# Tuning a minibinder against Pleckstrin and Sec7 domain containing 3

Our target is Pleckstrin and Sec7 domain containing 3.

Target sequence: MGSTEILEKETPENLSNGTSSNVEAAKRLAKRLYQLDRFKRSDVAKHLGKNNEFSKLVAEEYLKFFDFTGMTLDQSLRYFFKAFSLVGETQERERVLIHFSNRYFYCNPDTIASQDGVHCLTCAIMLLNTDLHGHVSVDL

Starting binder: MLSKREFVDIIVDKDIEAFIRKIKRENPSLDELKKMAKDFKKDVKEYLPEILEEYKEYEKEYKKLEKKENNN

In silico complex, binder last:
């Protein structure tokens, strides 16, 4: 039930009906998260970073709203994290950064040789930003 | 007027871009990349105090110009 009545249309029964049904539910939730439709910026990360298949689908659909083509990695991070606050447990935050890195690599496959390399640099930039600005969260 | 965060980011972003170009050019292994990123972070942290002193001077000069405009 959470903070949204809209999720009632996305009942567990719909989520268990098969891959295409789960993708459609994930698309709807991702769109609402992107628009902040009854979600706070702090609520978004909770839906992207969970360790389950539905959260993975939501994160993948959410990232499709962002086109990083031709942007540097640091510009893309700033653009992405303007949309929400990266909060949560360390592993949850790490999963969000993995999803970001996958999308960035898809958009810019020639800038860094591997997805793991993109993820490594993503983590390095995020840690640097924390070191430069103190306790500031992930607002970049 | 730029915030402290914006001022620091403008200066550091040039070095980040140069670092990313270096990574693309050298195509390091993942282990090499991790070390290069650690060294890069260390280097930026070492010059950060100088940037912060520059920001203090920027802020002072901005406020002087703002006062002149209001007095004209």
């Amino acid at each position: 039930m959470g903070s949204t009545e809209i999720l009632e249309k996305e009942t567990p029964e719909n989520l268990s009906n098969g891959t295409s049904s789960n993708v459609e539910a994930a698309k709807r939730l991702a769109k609402r998260l992107y628009q902040l439709d009854r979600f706070k910026r702090s609520d978004v990360a909770k839906h992207l970073g969970k360790n389950n298949e539905f959260s993975k689908l939501v994160a993948e659909e959410y990232l499709k709203f962002f086109d990083f083509t031709g942007m540097t990695l640091d510009q893309s991070l700033r653009y992405f994290f303007k949309a929400f606050s990266l909060v949560g447990e360390t592993q949850e935050r790490e999963r969000v950064l993995i999803h970001f890195s996958n999308r960035y690599f898809y958009c810019n496959p020639d800038t860094i040789a591997s997805q793991d390399g993109v993820h490594c640099l993503t983590c390095a930039i995020m840690l640097l930003n924390t070191d430069l600005h103190g306790h500031v969260s992930v607002d970049l | 007027m730029l915030s402290k965060r914006e001022f620091v980011d403008i200066i550091v972003d040039k070095d980040i871009e140069a670092f990313i170009r270096k990574i693309k050019r050298e195509n390091p292994s993942l282990d090499e990349l991790k070390k290069m990123a650690k060294d890069f972070k260390k280097d930026v942290k070492e010059y950060l105090p100088e940037i912060l002193e520059e920001y203090k001077e920027y802020e002072k000069e901005y406020k002087k110009l703002e006062k002149k405009e209001n007095n004209n």

Every structure and outcome here is a computed prediction, and real binding may differ.

## 1. I23V

I23V may render the binder more potent than its parent sequence, by prediction. In the binder's first helix, I23 rests against target L121, whereas the smaller valine only grazes L121 and I112. These contacts don't explain the gain. We carry V23 forward.

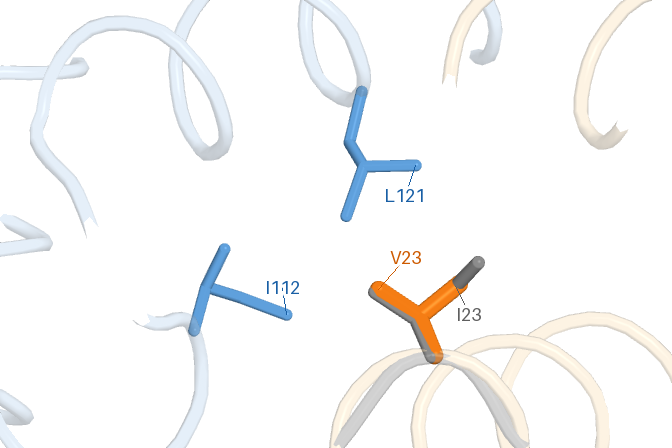
I23V near target I112 and L121, with the old side chain gray, the new one orange and target residues blue. In every panel, a dashed line is a polar contact in that particular model; the discussion ignores those that don't recur across predictions.

## 2. K41Q+E54L

Carrying K41Q+E54L, the modelled complex appears far less stable than the parent's. The binder no longer finds a reliable placement. In its second helix, K41 lies against target L128 and pairs with D131, while E54 makes no lasting contact. Glutamine cannot form that salt bridge, a plausible cause, though E54L may contribute.

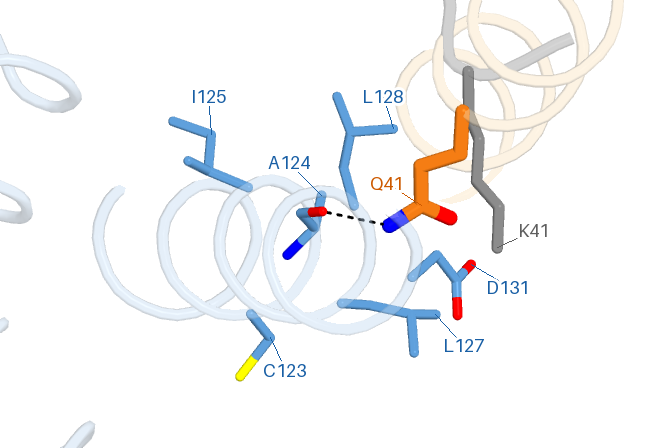
K41Q with target C123, A124, I125, L127, L128 and D131.

## 3. K68E

Next we assess K68E. Predicted verdict: neutral. Near the end of the second helix, neither lysine nor glutamate steadily touches the target, which probably explains why reversing the charge matters so little. We keep K68.

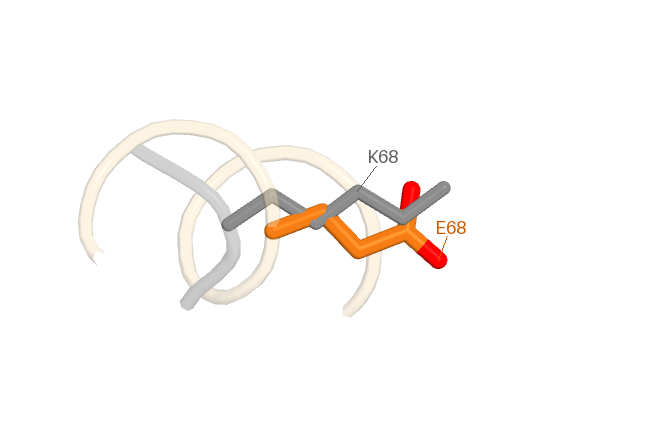
K68E, with the old binder laid onto the new pose and no target residue close enough to draw.

## 4. R5Y+L48H

In the presence of R5Y+L48H, predicted binding appears greatly diminished. In the parent sequence, R5 leans on target H133 and L48 on target L132; afterwards, the binder's position is uncertain. A polar histidine may suit that leucine poorly, but we cannot separate the two mutations.

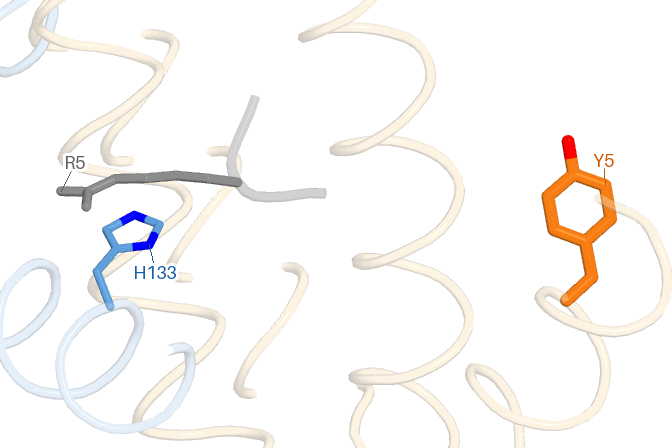
R5Y beside target H133, with the variant laid onto the earlier design's pose.

## 5. V44P

Our model suggests that V44P severely hinders recognition of the target. V44 makes a hydrophobic contact with target L128, and with proline no convincing complex emerges. Proline lacks the backbone hydrogen that a helix needs, so it may distort the second helix right at the interface.

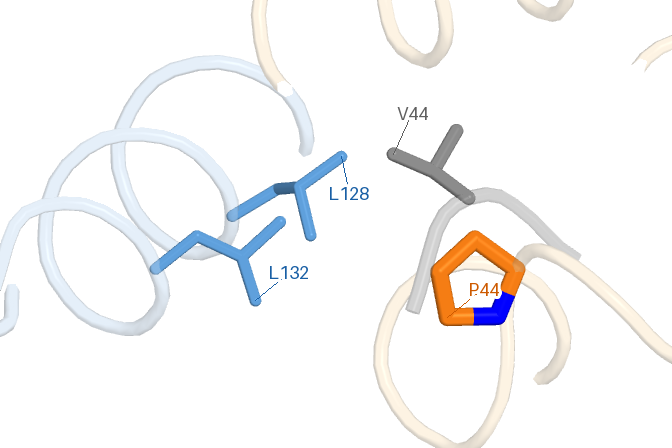
V44P with target L128 and L132.

## 6. D9L+N27L

Once D9L+N27L is introduced, the predicted interaction weakens sharply. Binder D9 forms a salt bridge with target R78 and a hydrogen bond with H133, while N27, in the binder's loop, just brushes target A113. The mutant has no dependable pose. Leucine can make neither of D9's bonds, so position 9 is our likelier suspect.

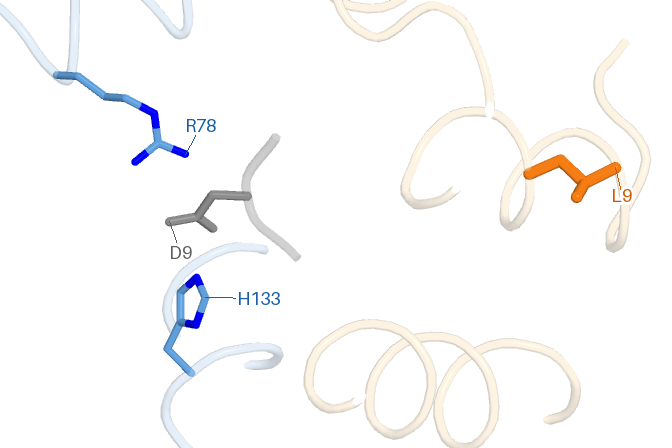
D9L near target R78 and H133, with the variant laid onto the earlier design's pose.

## 7. D13T+K41R

D13T+K41R may render the binder far more potent than the parent sequence, the model predicts. T13 trades a salt bridge with target R78 for a hydrogen bond and removes a negative charge near target D74. R41 keeps the bridge to target D131 and extends its packing from L128 to A124 and L127.

Binder I16 also reaches target L128, although binder D9 and K45 lose their salt bridges. Arginine's broader contact is an appealing explanation, but the mutations arrive together. Both go forward.

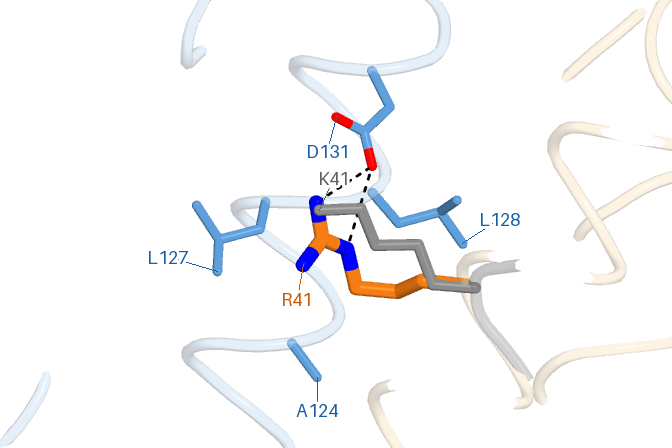
K41R with target A124, L127, L128 and D131.

## 8. R5L+K24N

Carrying R5L+K24N, the predicted complex appears less stable than the parent's. R5 touches target H133 and L140 and hydrogen-bonds to the backbone of S137. Leucine touches H133 and V136 but cannot make that bond, and binder V8 and D9 lose hold of H133. Position 24 contacts target T111 either way, so the trouble may lie at position 5.

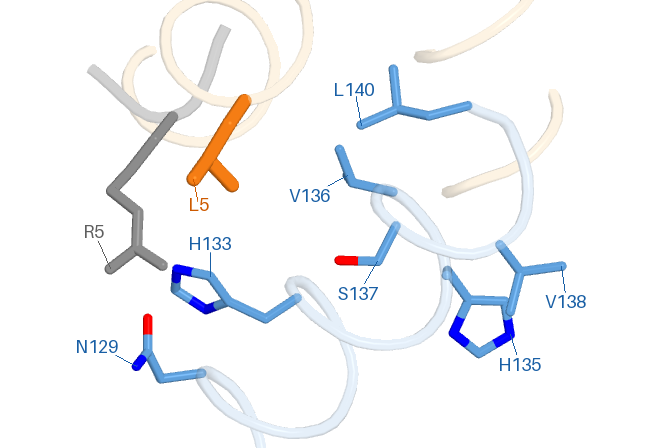
R5L among target residues including H133, V136, S137 and L140.

## 9. E17P

Now we assess E17P. Predicted verdict: a large loss. Binder E17 hydrogen-bonds to target T72 and Q75, despite sitting near the like charge of D74. Proline merely skims D74. It gives up both bonds and may also kink the first helix.

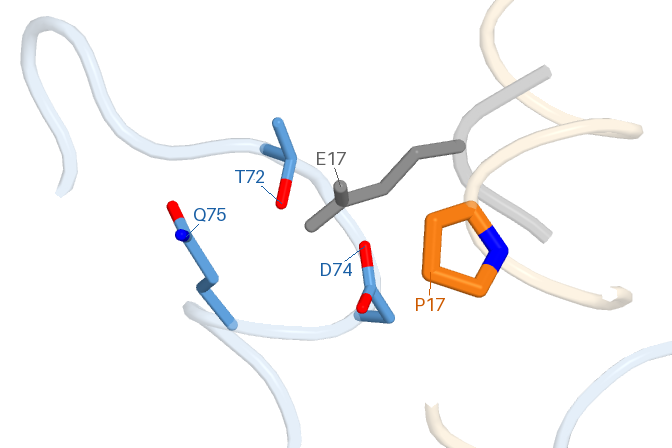
E17P with target T72, D74 and Q75.

## 10. T13D+K14E

In the presence of T13D+K14E, predicted binding appears enhanced. Restoring D13 brings back its salt bridge with target R78, along with its proximity to D74, and binder D9 bridges to R78 again too. Position 14 has no stable target contact before or after, though its charge reversal could act indirectly.

Two carboxylates around one arginine may be the benefit, but neither mutation is tested alone. Both enter the parent sequence. Notice that threonine proves dispensable, which hints that R41 matters in design 7.

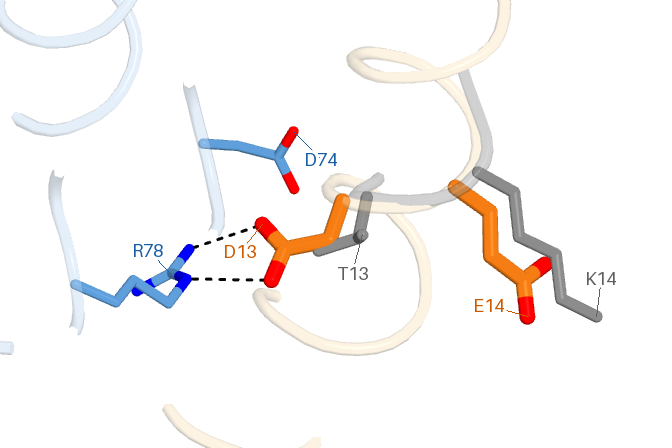
T13D+K14E with target D74 and R78.

## 11. D9L

Our model suggests that D9L strongly hinders recognition of the target. Leucine gives up the bonds to target R78 and H133 and only brushes L132. Binder R5 and V8 lose H133 as well. Here the mutation stands alone, supporting our suspicion from design 6 that this site needs aspartate's polar contacts.

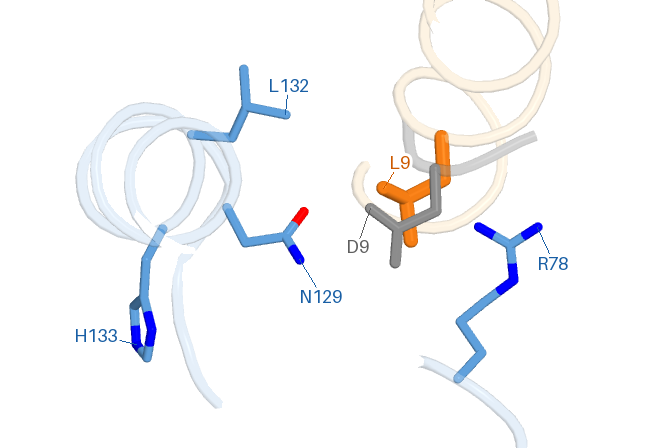
D9L with target R78, N129, L132 and H133.

## 12. D9E+L33S

Once D9E+L33S is introduced, the modelled interaction weakens greatly. Glutamate keeps the charge but loses the bonds to target R78 and H133, only grazing N129 and H133, so length may matter too. Binder L33 covers target G117, C120 and L121, whereas the small, polar serine scarcely reaches C120. Either loss could account for the result.

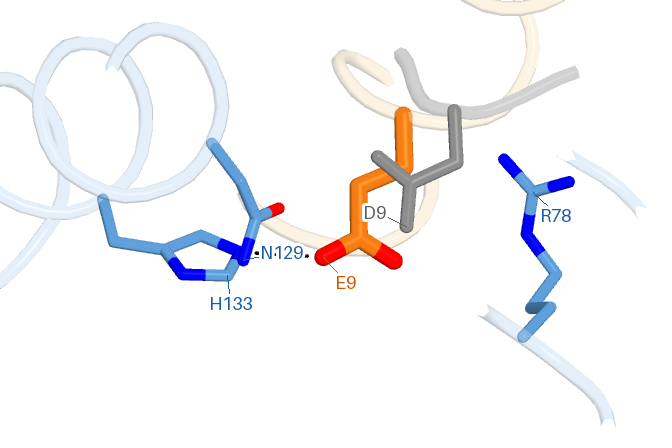
D9E with target R78, N129 and H133.

## 13. D13Y+E17K

D13Y+E17K may render the binder far less potent than the parent sequence, by prediction. Y13 exchanges the salt bridge with target R78 for packing and a hydrogen bond at Q75. K17 loses the hydrogen bond to target T72 and finds no steady partner. Removing both negative charges near target D74 looks attractive, but apparently does not make up for what is lost.

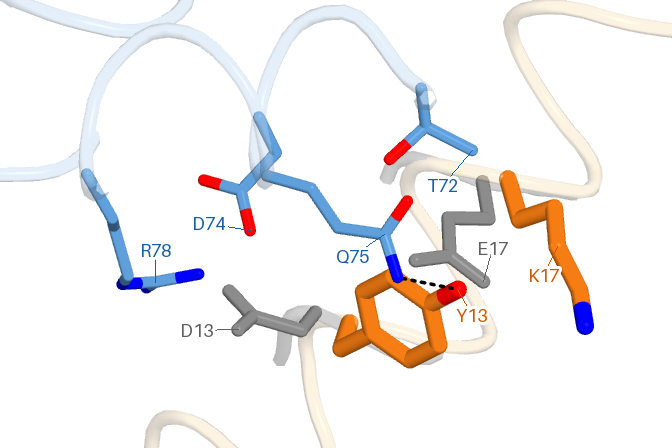
D13Y+E17K with target T72, D74, Q75 and R78.

## 14. I16Y+E17D

Carrying I16Y+E17D, the computed complex appears much less stable than the parent's. Tyrosine meets the same target residues as isoleucine: D74, I125 and L128. The shorter D17 hardly reaches target T72 and loses that hydrogen bond, while binder V23 and K24 slip off target I112 and T111. Extra bulk, shorter reach or both may be responsible.

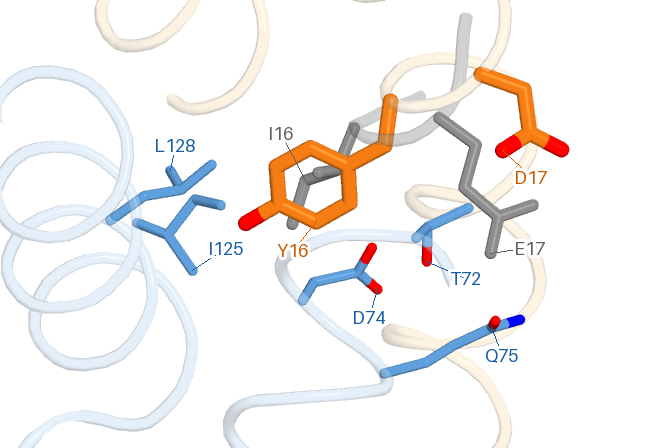
I16Y+E17D with target T72, D74, Q75, I125 and L128.

## 15. I16F

We turn to I16F. Predicted verdict: a large loss. Phenylalanine keeps target D74 and I125 but loses L128, which binder F40 now touches, and binder E17 loses its hydrogen bond to T72. Together with the tyrosine design, this suggests that an aromatic ring fits here less well than isoleucine.

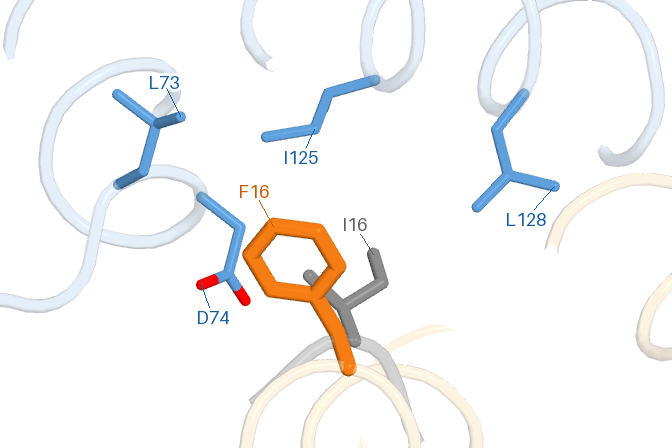
I16F with target L73, D74, I125 and L128.

## 16. V12L

In the presence of V12L, predicted binding appears greatly diminished. Both side chains sit against target L132, but binder I16 loses target I125, and E17 loses its hydrogen bond to T72. One extra carbon may be enough to shift the first helix.

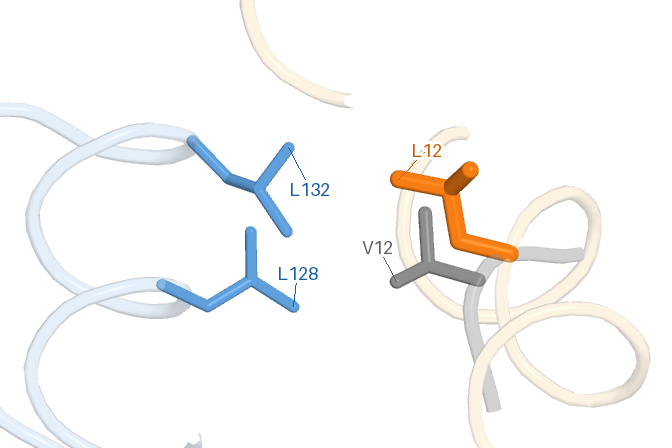
V12L with target L128 and L132.

## What the target wants

The best binder is design 10, which differs from the start by K14E+I23V+K41R. It is predicted to bind far better, with a confidently modelled interface.

Final binder: MLSKREFVDIIVDEDIEAFIRKVKRENPSLDELKKMAKDFRKDVKEYLPEILEEYKEYEKEYKKLEKKENNN

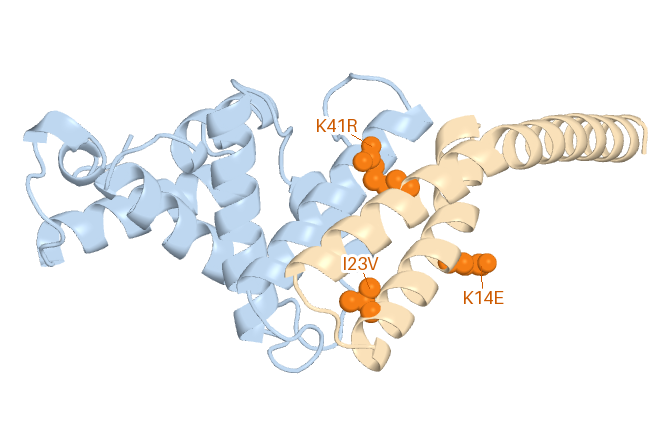
The whole final complex, with the target pale blue, the binder pale orange and side chains that differ from the start as orange spheres.

The predictions favor hydrophobic side chains of the right size along the target's nonpolar surface. Binder V12, I16, V44 and L48 cover target I125, L128 and L132, while binder F19, V23 and L33 meet the patch around target I112, C120 and L121.

Around these, they favor polar residues with suitable charge and reach: binder D9 and D13 at target R78, E17 at T72, R5 and D9 at H133, and R41 across A124, L127 and L128 to D131. They disfavor leucine at binder position 9, added bulk at 12 or 16, and proline at helical positions 17 and 44. Finally, a like charge near target D74 appears tolerable when the same side chain makes a useful bond nearby.